The target is a DUF4440 domain-containing protein from Sphingomonadales: MITALALLIAQSAAPAPAAIPPIETARETIAAQDSALFWAAFEGCDGDKVRRYLTDDFRMIHDVGGLVVESGDEFAQQIAQSCTDREEGGPQEGYLNRRLLVPGTRQVTPLGDWGVLERGGHTFHERRMRPAGTYDANDPGGPTWVQVGGARYIHVWRWMSEEGRFRLAESISVDHGAAPPYPPSLPEEGG

The starting binder is a 121-residue nanobody: QVQLVESGGGLVQPGGSLRLSCAASGISGNVLGMGWYRQAPGKQRELVARSRRARPLEYADSVKGRFTISRDNDKSTVYLQMNSLKPEDTAVYYCNILVFRISRDEPETSWGQGTQVTVSS

Computed backbone of the complex, before any changes:
């Protein structure tokens, strides 16, 4: 009887909300989640993994394009389509891209018990086939990564208390260019 | 490779109406907006009407109240209903589309070939 009652109680699947972790734990978690999300969105190319990191109402705001994504589903579906396009026979066959954090730029700030704000710089790269002899006559050529862009980003990670995890709610990016100045080129006194 | 096909241009008398259509195909990314521009002989290309994601519709002052832009919900087709046409509306009308390609983190504009609208008695 008690065992059967405990099983019925255990089947009540969405009980108490989980508390947001302390900021030190949150920083480590967000660093890992940001890396995994953008690996899946770019080089790892996996729309299902991307979807799991996003809120339903996720949006992406780009300084050149404005509101470029309006939902988690929209973002994940576009990544999944991009992944399909890269397959053998597809219109983007063999396309491979990579997003990297600019080392030392990530900062994570609490937003009360609601979530965290992450800031940093990131760069974007494409794999290209470099011809032989590009640098000198003995250069064999071959696959290489070319930086094609970069930006400063602001990521708002919401604490999903019923899931006990962070999801990305907002991605804002500014200062798009091939080599963003992060930190910006600051005077010697201000840095 | 986005391709845009305009249709619906032609010759019409002053006070008449035309409906332009622009159908986009080959879209890879999120459509941020579609619009109509026009270029009369010897003039610069100018905005006529534009529909952008999460923004109010935009119209040139010279066409407000006479022209209406609209879009198909589940297709990347944009329309321009042109009423009360005047000789100064004579131009080649171009549609454009702005697409955000998430995999490249990059917005990209594409243009149609244009359709002639001639308003003359």
């Amino acid at each position: 009887m008690i065992t059967a009652l405990a099983l019925l109680i255990a089947q009540s699947a969405a009980p108490a909300p989980a508390a947001i972790p302390p900021i030190e734990t949150a920083r480590e978690t967000i660093a890992a989640q940001d890396s995994a999300l953008f690996w899946a969105a770019f080089e790892g190319c996996d729309g299902d993994k991307v979807r799991r990191y996003l809120t339903d109402d996720f949006r992406m705001i780009h300084d050149v394009g404005g509101l470029v994504v309006e939902s988690g589903d929209e973002f994940a579906q576009q990544i999944a389509q991009s992944c399909t396009d890269r397959e053998e026979g597809g219109p983007q066959e063999g396309y491979l891209n990579r997003r990297l954090l600019v080392p030392g730029t990530r900062q994570v700030t609490p937003l009360g018990d609601w979530g965290v704000l992450e800031r940093g710089g990131h760069t974007f790269h494409e794999r290209r086939m470099r011809p032989a002899g590009t640098y000198d006559a003995n250069d064999p050529g071959g696959p290489t990564w070319v930086q094609v862009g970069g930006a400063r980003y602001i990521h708002v990670w919401r604490w999903m208390s019923e899931e006990g995890r962070f999801r990305l709610a907002e991605s804002i990016s500014v200062d798009h260019g091939a080599a963003p100045p992060y930190p910006p080129s600051l005077p010697e006194e201000g840095g | 490779q986005v391709q845009l096909v305009e249709s619906g241009g032609g010759l019409v008398q002053p006070g008449g109406s035309l409906r332009l259509s622009c159908a986009a195909s080959g879209i890879s990314g999120n459509v941020l907006g579609m619009g109509w521009y026009r270029q009369a002989p010897g003039k610069q290309r100018e905005l006529v009407a534009r529909s952008r994601r999460a923004r109010p519709l935009e119209y040139a002052d010279s066409v407000k109240g006479r022209f209406t832009i609209s879009r198909d919900n589940d297709k990347s087709t944009v329309y321009l209903q042109m009423n009360s046409l005047k000789p100064e509306d004579t131009a080649v009308y171009y549609c454009n589309i702005l697409v955000f390609r998430i995999s490249r983190d990059e917005p990209e504009t594409s243009w149609g070939q244009g359709t002639q609208v001639t308003v003359s008695s």

The site spans target strands carrying M60, H62, V68 and F124, a helix carrying E74, F75, Q78 and I79, and nearby loops. The nanobody meets it with CDR1 (G29, N30, L32), CDR2 (R53) and CDR3 (F100 to P107). Numbering is sequential along each chain and follows no antibody scheme. All structures and binding effects here come from computer prediction, not from experiments.

## Trial 1: Two arginines in CDR1

What is the net effect of G29→R + N30→R + P107→A? A predicted loss in binding. The binder gives up hydrogen bonds from G29 to target Q78 and from N30 to the backbone of target V68, although R30 gains a salt bridge to target E74. Where P107 rests against target H62, V64 and G65, the smaller alanine reaches only V64. Any of these losses could be responsible.

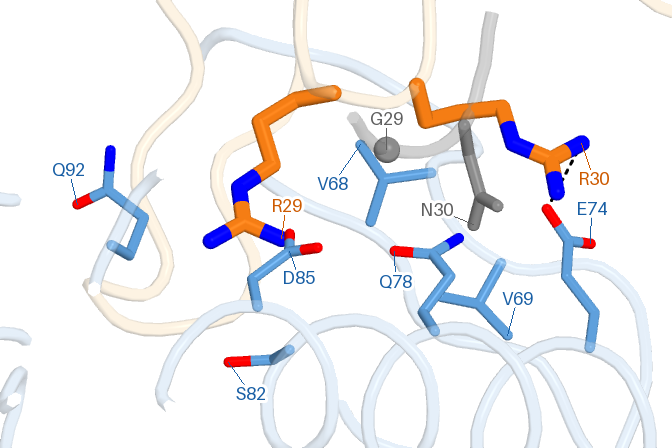
N30→R + G29→R near target V68, E74 and Q78, with old side chains gray, new ones orange and target residues blue. Each close-up shows one of several predicted models, with close polar atoms joined by dashes; the description keeps to bonds found in a majority of the models.

## Trial 2: Positions 105 and 107

Is the D105→I + P107→H variant a stronger binder than the incumbent, our best design so far? No, it is predicted to be far weaker. Binder D105 lies against target F124 and hydrogen-bonds to H176, a bond isoleucine's side chain cannot make. Histidine also adds bulk beside target G65. Both are only possible causes, since the variant has no reliable modelled position.

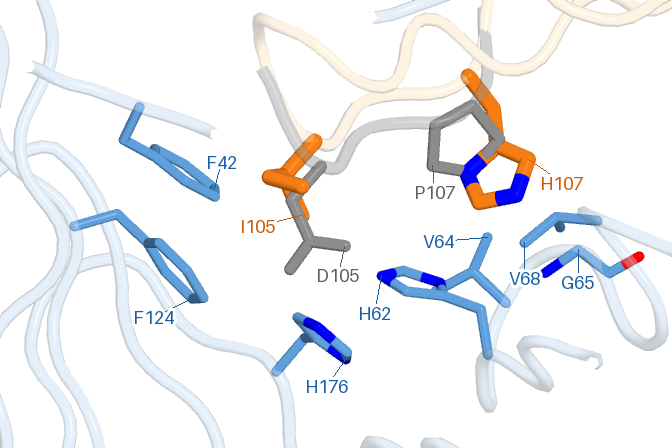
P107→H + D105→I with target H62, V64, G65, F124 and H176.

## Trial 3: Two tyrosines and a lysine

Does L32→Y + R101→Y + P107→K improve recognition of the target? No, predicted recognition worsens sharply, and no convincing complex emerges. In the incumbent, L32 and P107 both sit against target G65, while R101 only grazes target Q92. Larger side chains at 32 and 107 may crowd that shared surface.

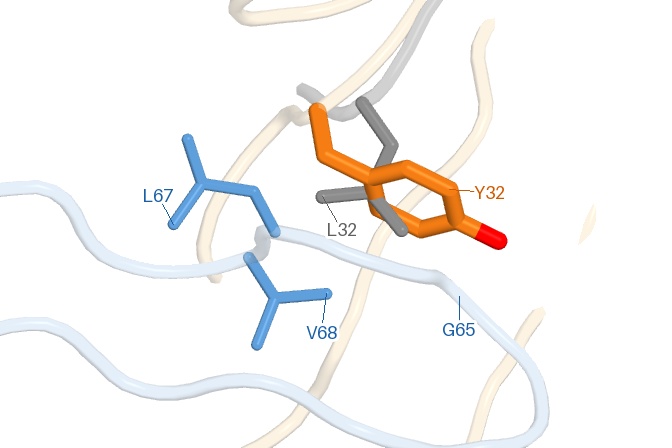
L32→Y beside target G65, L67 and V68.

## Trial 4: An isomer and an amide

What does L32→I + R104→Q do to binding overall? The prediction shows essentially no net effect, so the incumbent stays. Isoleucine covers target G65 and V68 just as leucine does. Glutamine loses the salt bridge to target E126 and merely brushes Q92 and Y95, suggesting that this charge pair is dispensable.

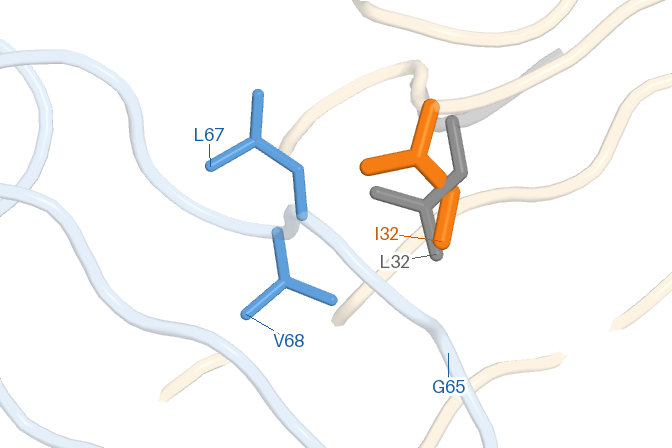
L32→I beside target G65, L67 and V68.

## Trial 5: A change in each loop

Does L32→P + R53→I + D105→E make a stronger binder? No, a much weaker one is predicted, with no trustworthy placement. Binder R53 forms salt bridges with target E70 and E74, which isoleucine cannot do, and proline at 32 may distort the backbone. Glutamate preserves the charge at 105, but its own effect cannot be separated here.

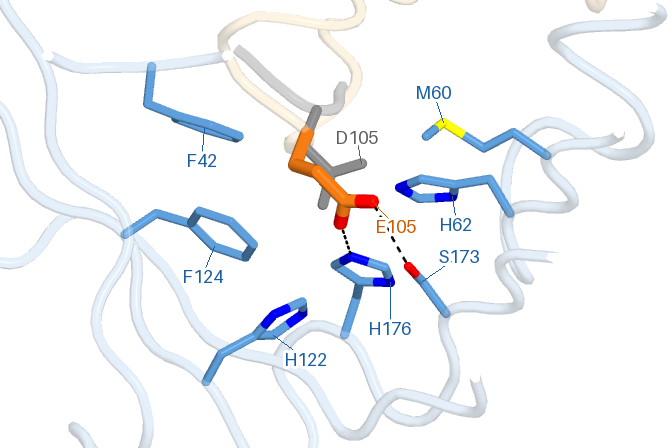
D105→E among target H62, F124, S173 and H176.

## Trial 6: Exchanging polarity

Is recognition improved by L32→S + D105→V? No, it is computed to be far worse, and the binding geometry is uncertain. Serine offers target V68 less nonpolar surface than leucine, while valine has no side-chain oxygen for target H176. Either mismatch could matter.

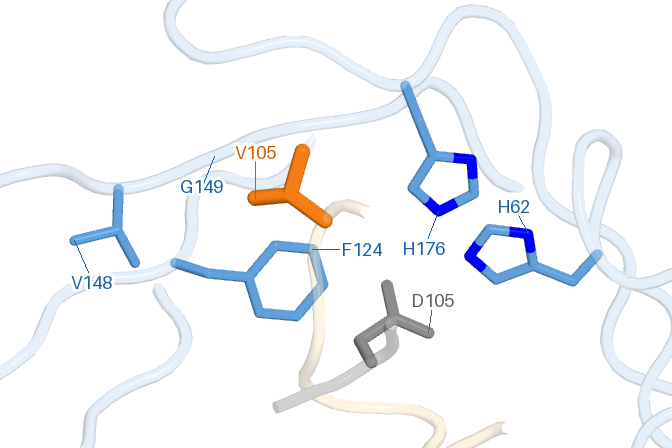
D105→V, laid onto the earlier design's pose, near target H62, F124 and H176.

## Trial 7: Rings at 29 and 104

What is the net result of G29→Y + R104→H? A loss in modelled binding. Histidine trades the salt bridge with target E126 for contact with Y95, and binder F100 loses touch with target M60. Like arginine earlier, tyrosine at 29 loses the backbone hydrogen bond to target Q78 and finds no lasting partner. Glycine may permit a loop shape that these residues disfavor.

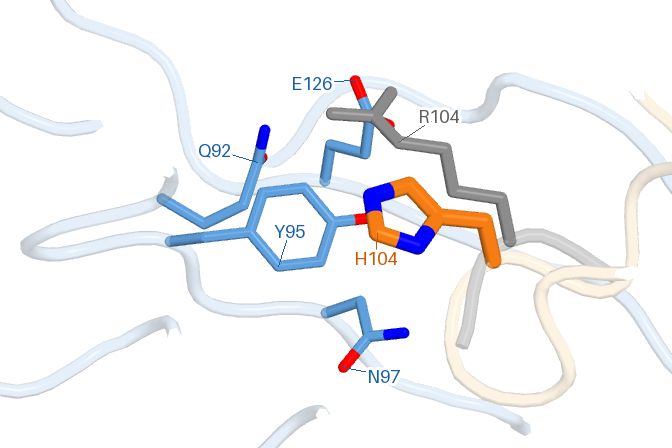
R104→H with target Q92, Y95, N97 and E126.

## Trial 8: Lysine and histidine

Is R53→K + P107→H stronger than the incumbent? No, it is expected to bind far more weakly. Lysine only skims target E70 and E74, losing arginine's salt bridges. Histidine keeps proline's contacts and adds a hydrogen bond to the backbone of target G65. Accommodating its ring might shift the binder, so lysine need not be the cause.

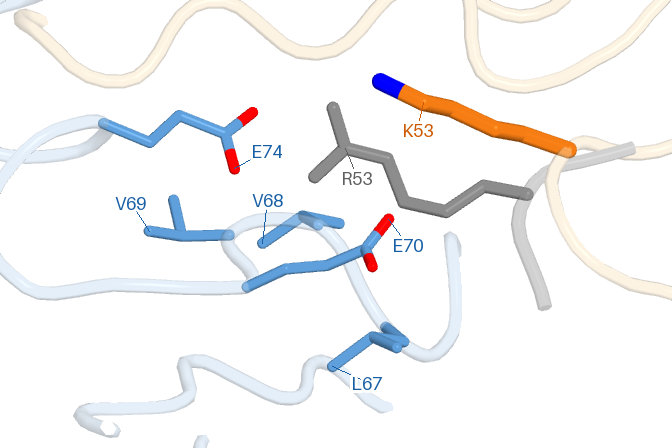
R53→K with target L67, V68, E70 and E74.

## Trial 9: Two prolines in CDR3

Does I102→P + R104→P confer better recognition? No, predicted recognition worsens. Binder I102 nestles against target V69, F75, Q78 and I79, whereas proline retains only Q78. P104 also forfeits the salt bridge to target E126. Since trial 4 tolerates that loss, the uncovered hydrophobic patch or a constrained loop seems the likelier explanation.

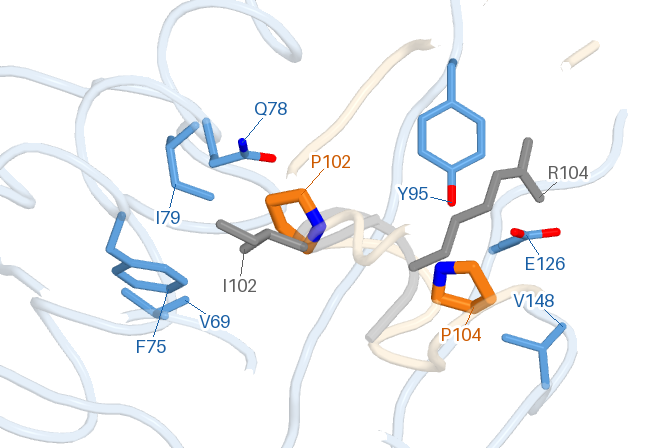
I102→P + R104→P near target F75, Q78, I79 and E126.

## Trial 10: Two valines and a glutamate

How does binding fare with L32→V + D105→E + P107→V? It shows a predicted net gain, and this variant becomes the incumbent. E105 keeps the contacts with target H62 and F124, bonds to H176 through its own backbone, and adds a hydrogen bond to target S173. V107 preserves proline's contacts, while V32 holds target V68 but releases G65. The longer acid may suit this polar patch, though the three changes share the credit.

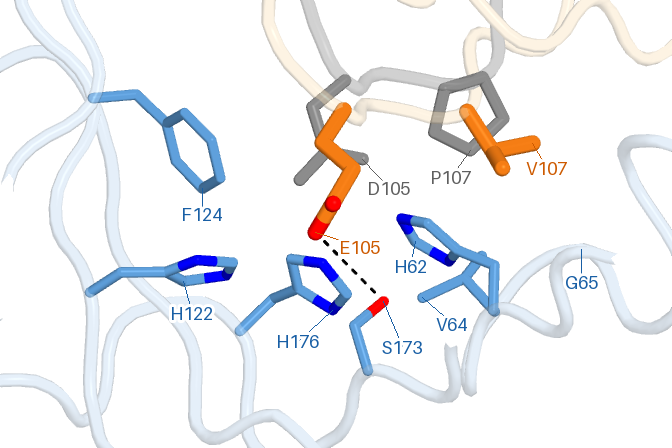
D105→E + P107→V among target H62, V64, G65, S173 and H176.

## Trial 11: Three conservative swaps

Is the R53→K + I102→M + E105→D variant a stronger binder? No, it is predicted to be about equivalent, and the changes are not kept. Lysine maintains the salt bridges to target E70 and E74 this time, methionine covers the same helix residues as isoleucine, and aspartate bonds to target S173 and H176. Either acid apparently serves at 105, which weakens the case that length explains trial 10.

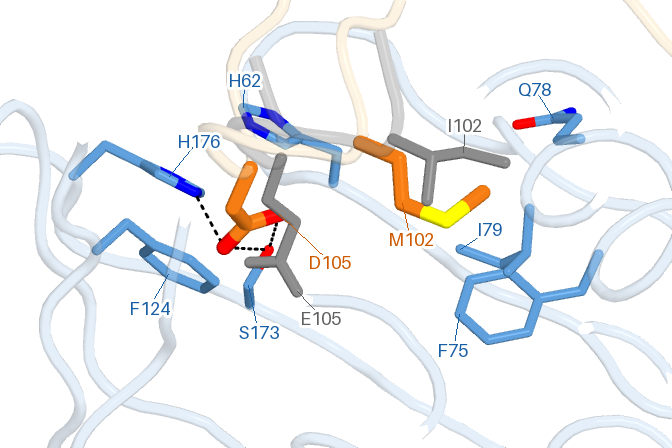
E105→D + I102→M with target F75, I79, F124, S173 and H176.

## Trial 12: Positions 53, 100 and 102

Does R53→H + F100→I + I102→T sharpen recognition? No, computed recognition falls steeply, leaving no dependable arrangement to inspect. The incumbent's F100 lies against target M60, H62, V68 and V69, a surface isoleucine may cover poorly. Threonine brings a hydroxyl to a largely greasy patch, and mostly neutral histidine is an unlikely partner for target E70 and E74. All three may contribute.

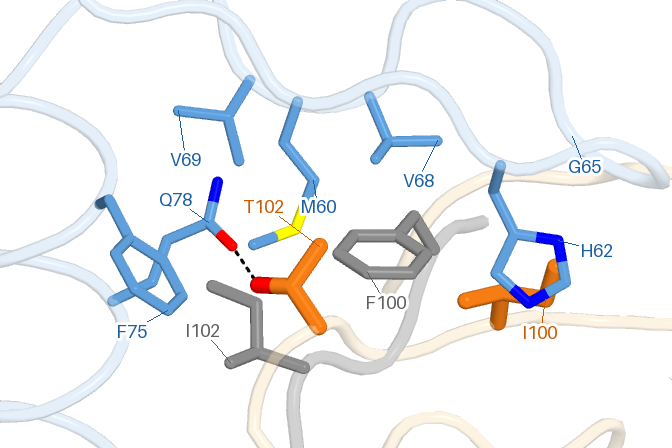
I102→T + F100→I near target M60, H62, V68 and F75.

## Trial 13: Basic residues in CDR2

What is the net effect of R53→K + P56→R? A gain in predicted binding, and both changes carry forward. Lysine keeps arginine's contacts, and the backbone of binder A54 gains a hydrogen bond to target E70, although bonds to target V68 and S173 disappear elsewhere. Neither residue at 56 consistently touches the target, so the contacts do not clearly explain the gain. A freer loop or extra positive charge near the target's acids might help.

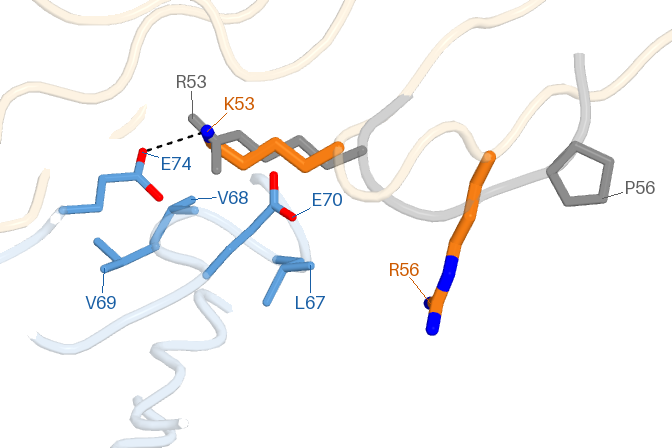
R53→K + P56→R with target L67, V68, E70 and E74.

## Trial 14: Isoleucine and glycine

Does N30→I + A54→G bind more strongly than the incumbent? Yes, it is modelled as stronger and takes its place. Isoleucine gives up a hydrogen bond to target Q78 but leans on both E74 and Q78, plausibly using their nonpolar stems. G54 loses the backbone bond to target E70, while binder E105 gains hydrogen bonds to target S173 and H176. Neither change is tested alone.

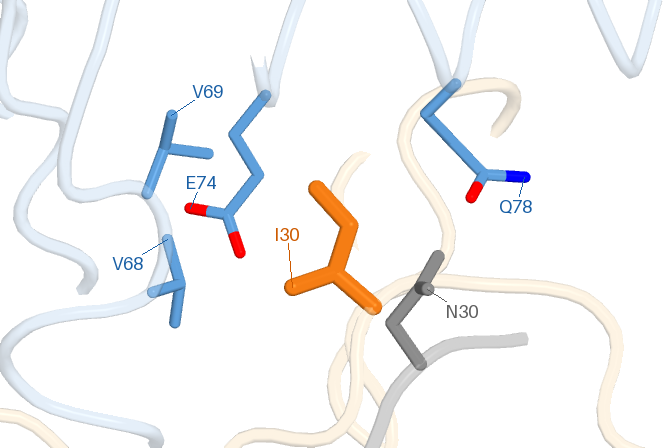
N30→I beside target V68, V69, E74 and Q78.

## Trial 15: Rings at 102 and 104

Does I102→F + R104→H improve recognition? No, recognition is predicted to worsen. Phenylalanine keeps target F75 and I79 and reaches A41 and F42, but leaves Q78. Histidine replaces the salt bridge to target E126 with a hydrogen bond. The ring at 102 may fit less comfortably, or histidine, also present in trial 7, may carry the cost.

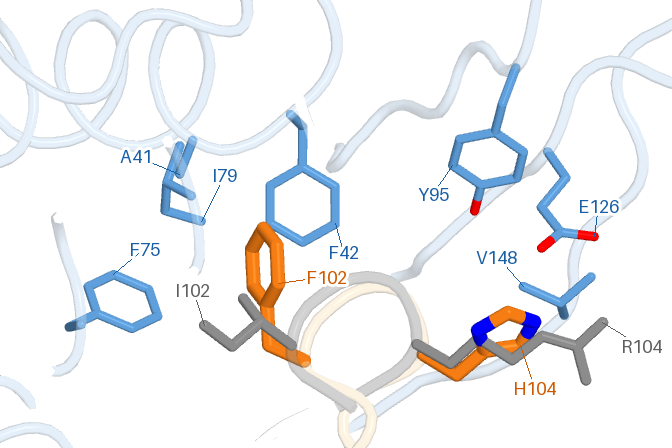
I102→F + R104→H with target A41, F42, F75, I79 and E126.

## What this target wants

The best design comes from trial 14 and is predicted to bind far better than the start. It carries N30→I + L32→V + R53→K + A54→G + P56→R + D105→E + P107→V.

Its sequence is: QVQLVESGGGLVQPGGSLRLSCAASGISGIVVGMGWYRQAPGKQRELVARSRKGRRLEYADSVKGRFTISRDNDKSTVYLQMNSLKPEDTAVYYCNILVFRISREEVETSWGQGTQVTVSS

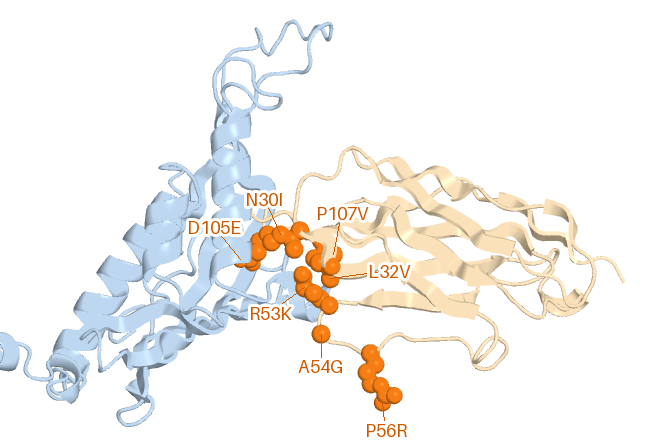
The final complex, with the target pale blue, the binder pale orange and side chains that differ from the start as orange spheres.

The predictions favor a hydrophobic center: binder F100 over target M60, H62, V68 and V69, and isoleucine or methionine at 102 against target F75 and I79. Modest aliphatic side chains surround it, with I30 on the target helix, valine, leucine or isoleucine at 32 on target V68, and valine or proline at 107 by target H62 and G65. They also favor lysine or arginine at binder 53, facing target E70 and E74, and an acid at binder 105, facing target S173 and H176. Binder R104 remains, though its salt bridge appears optional.

The predictions discourage large residues in place of binder G29, histidine or lysine at 107, nonpolar residues at 105, loss of charge at 53, and shrinking the hydrophobic center. Because every trial combines changes, each of these preferences is an inference.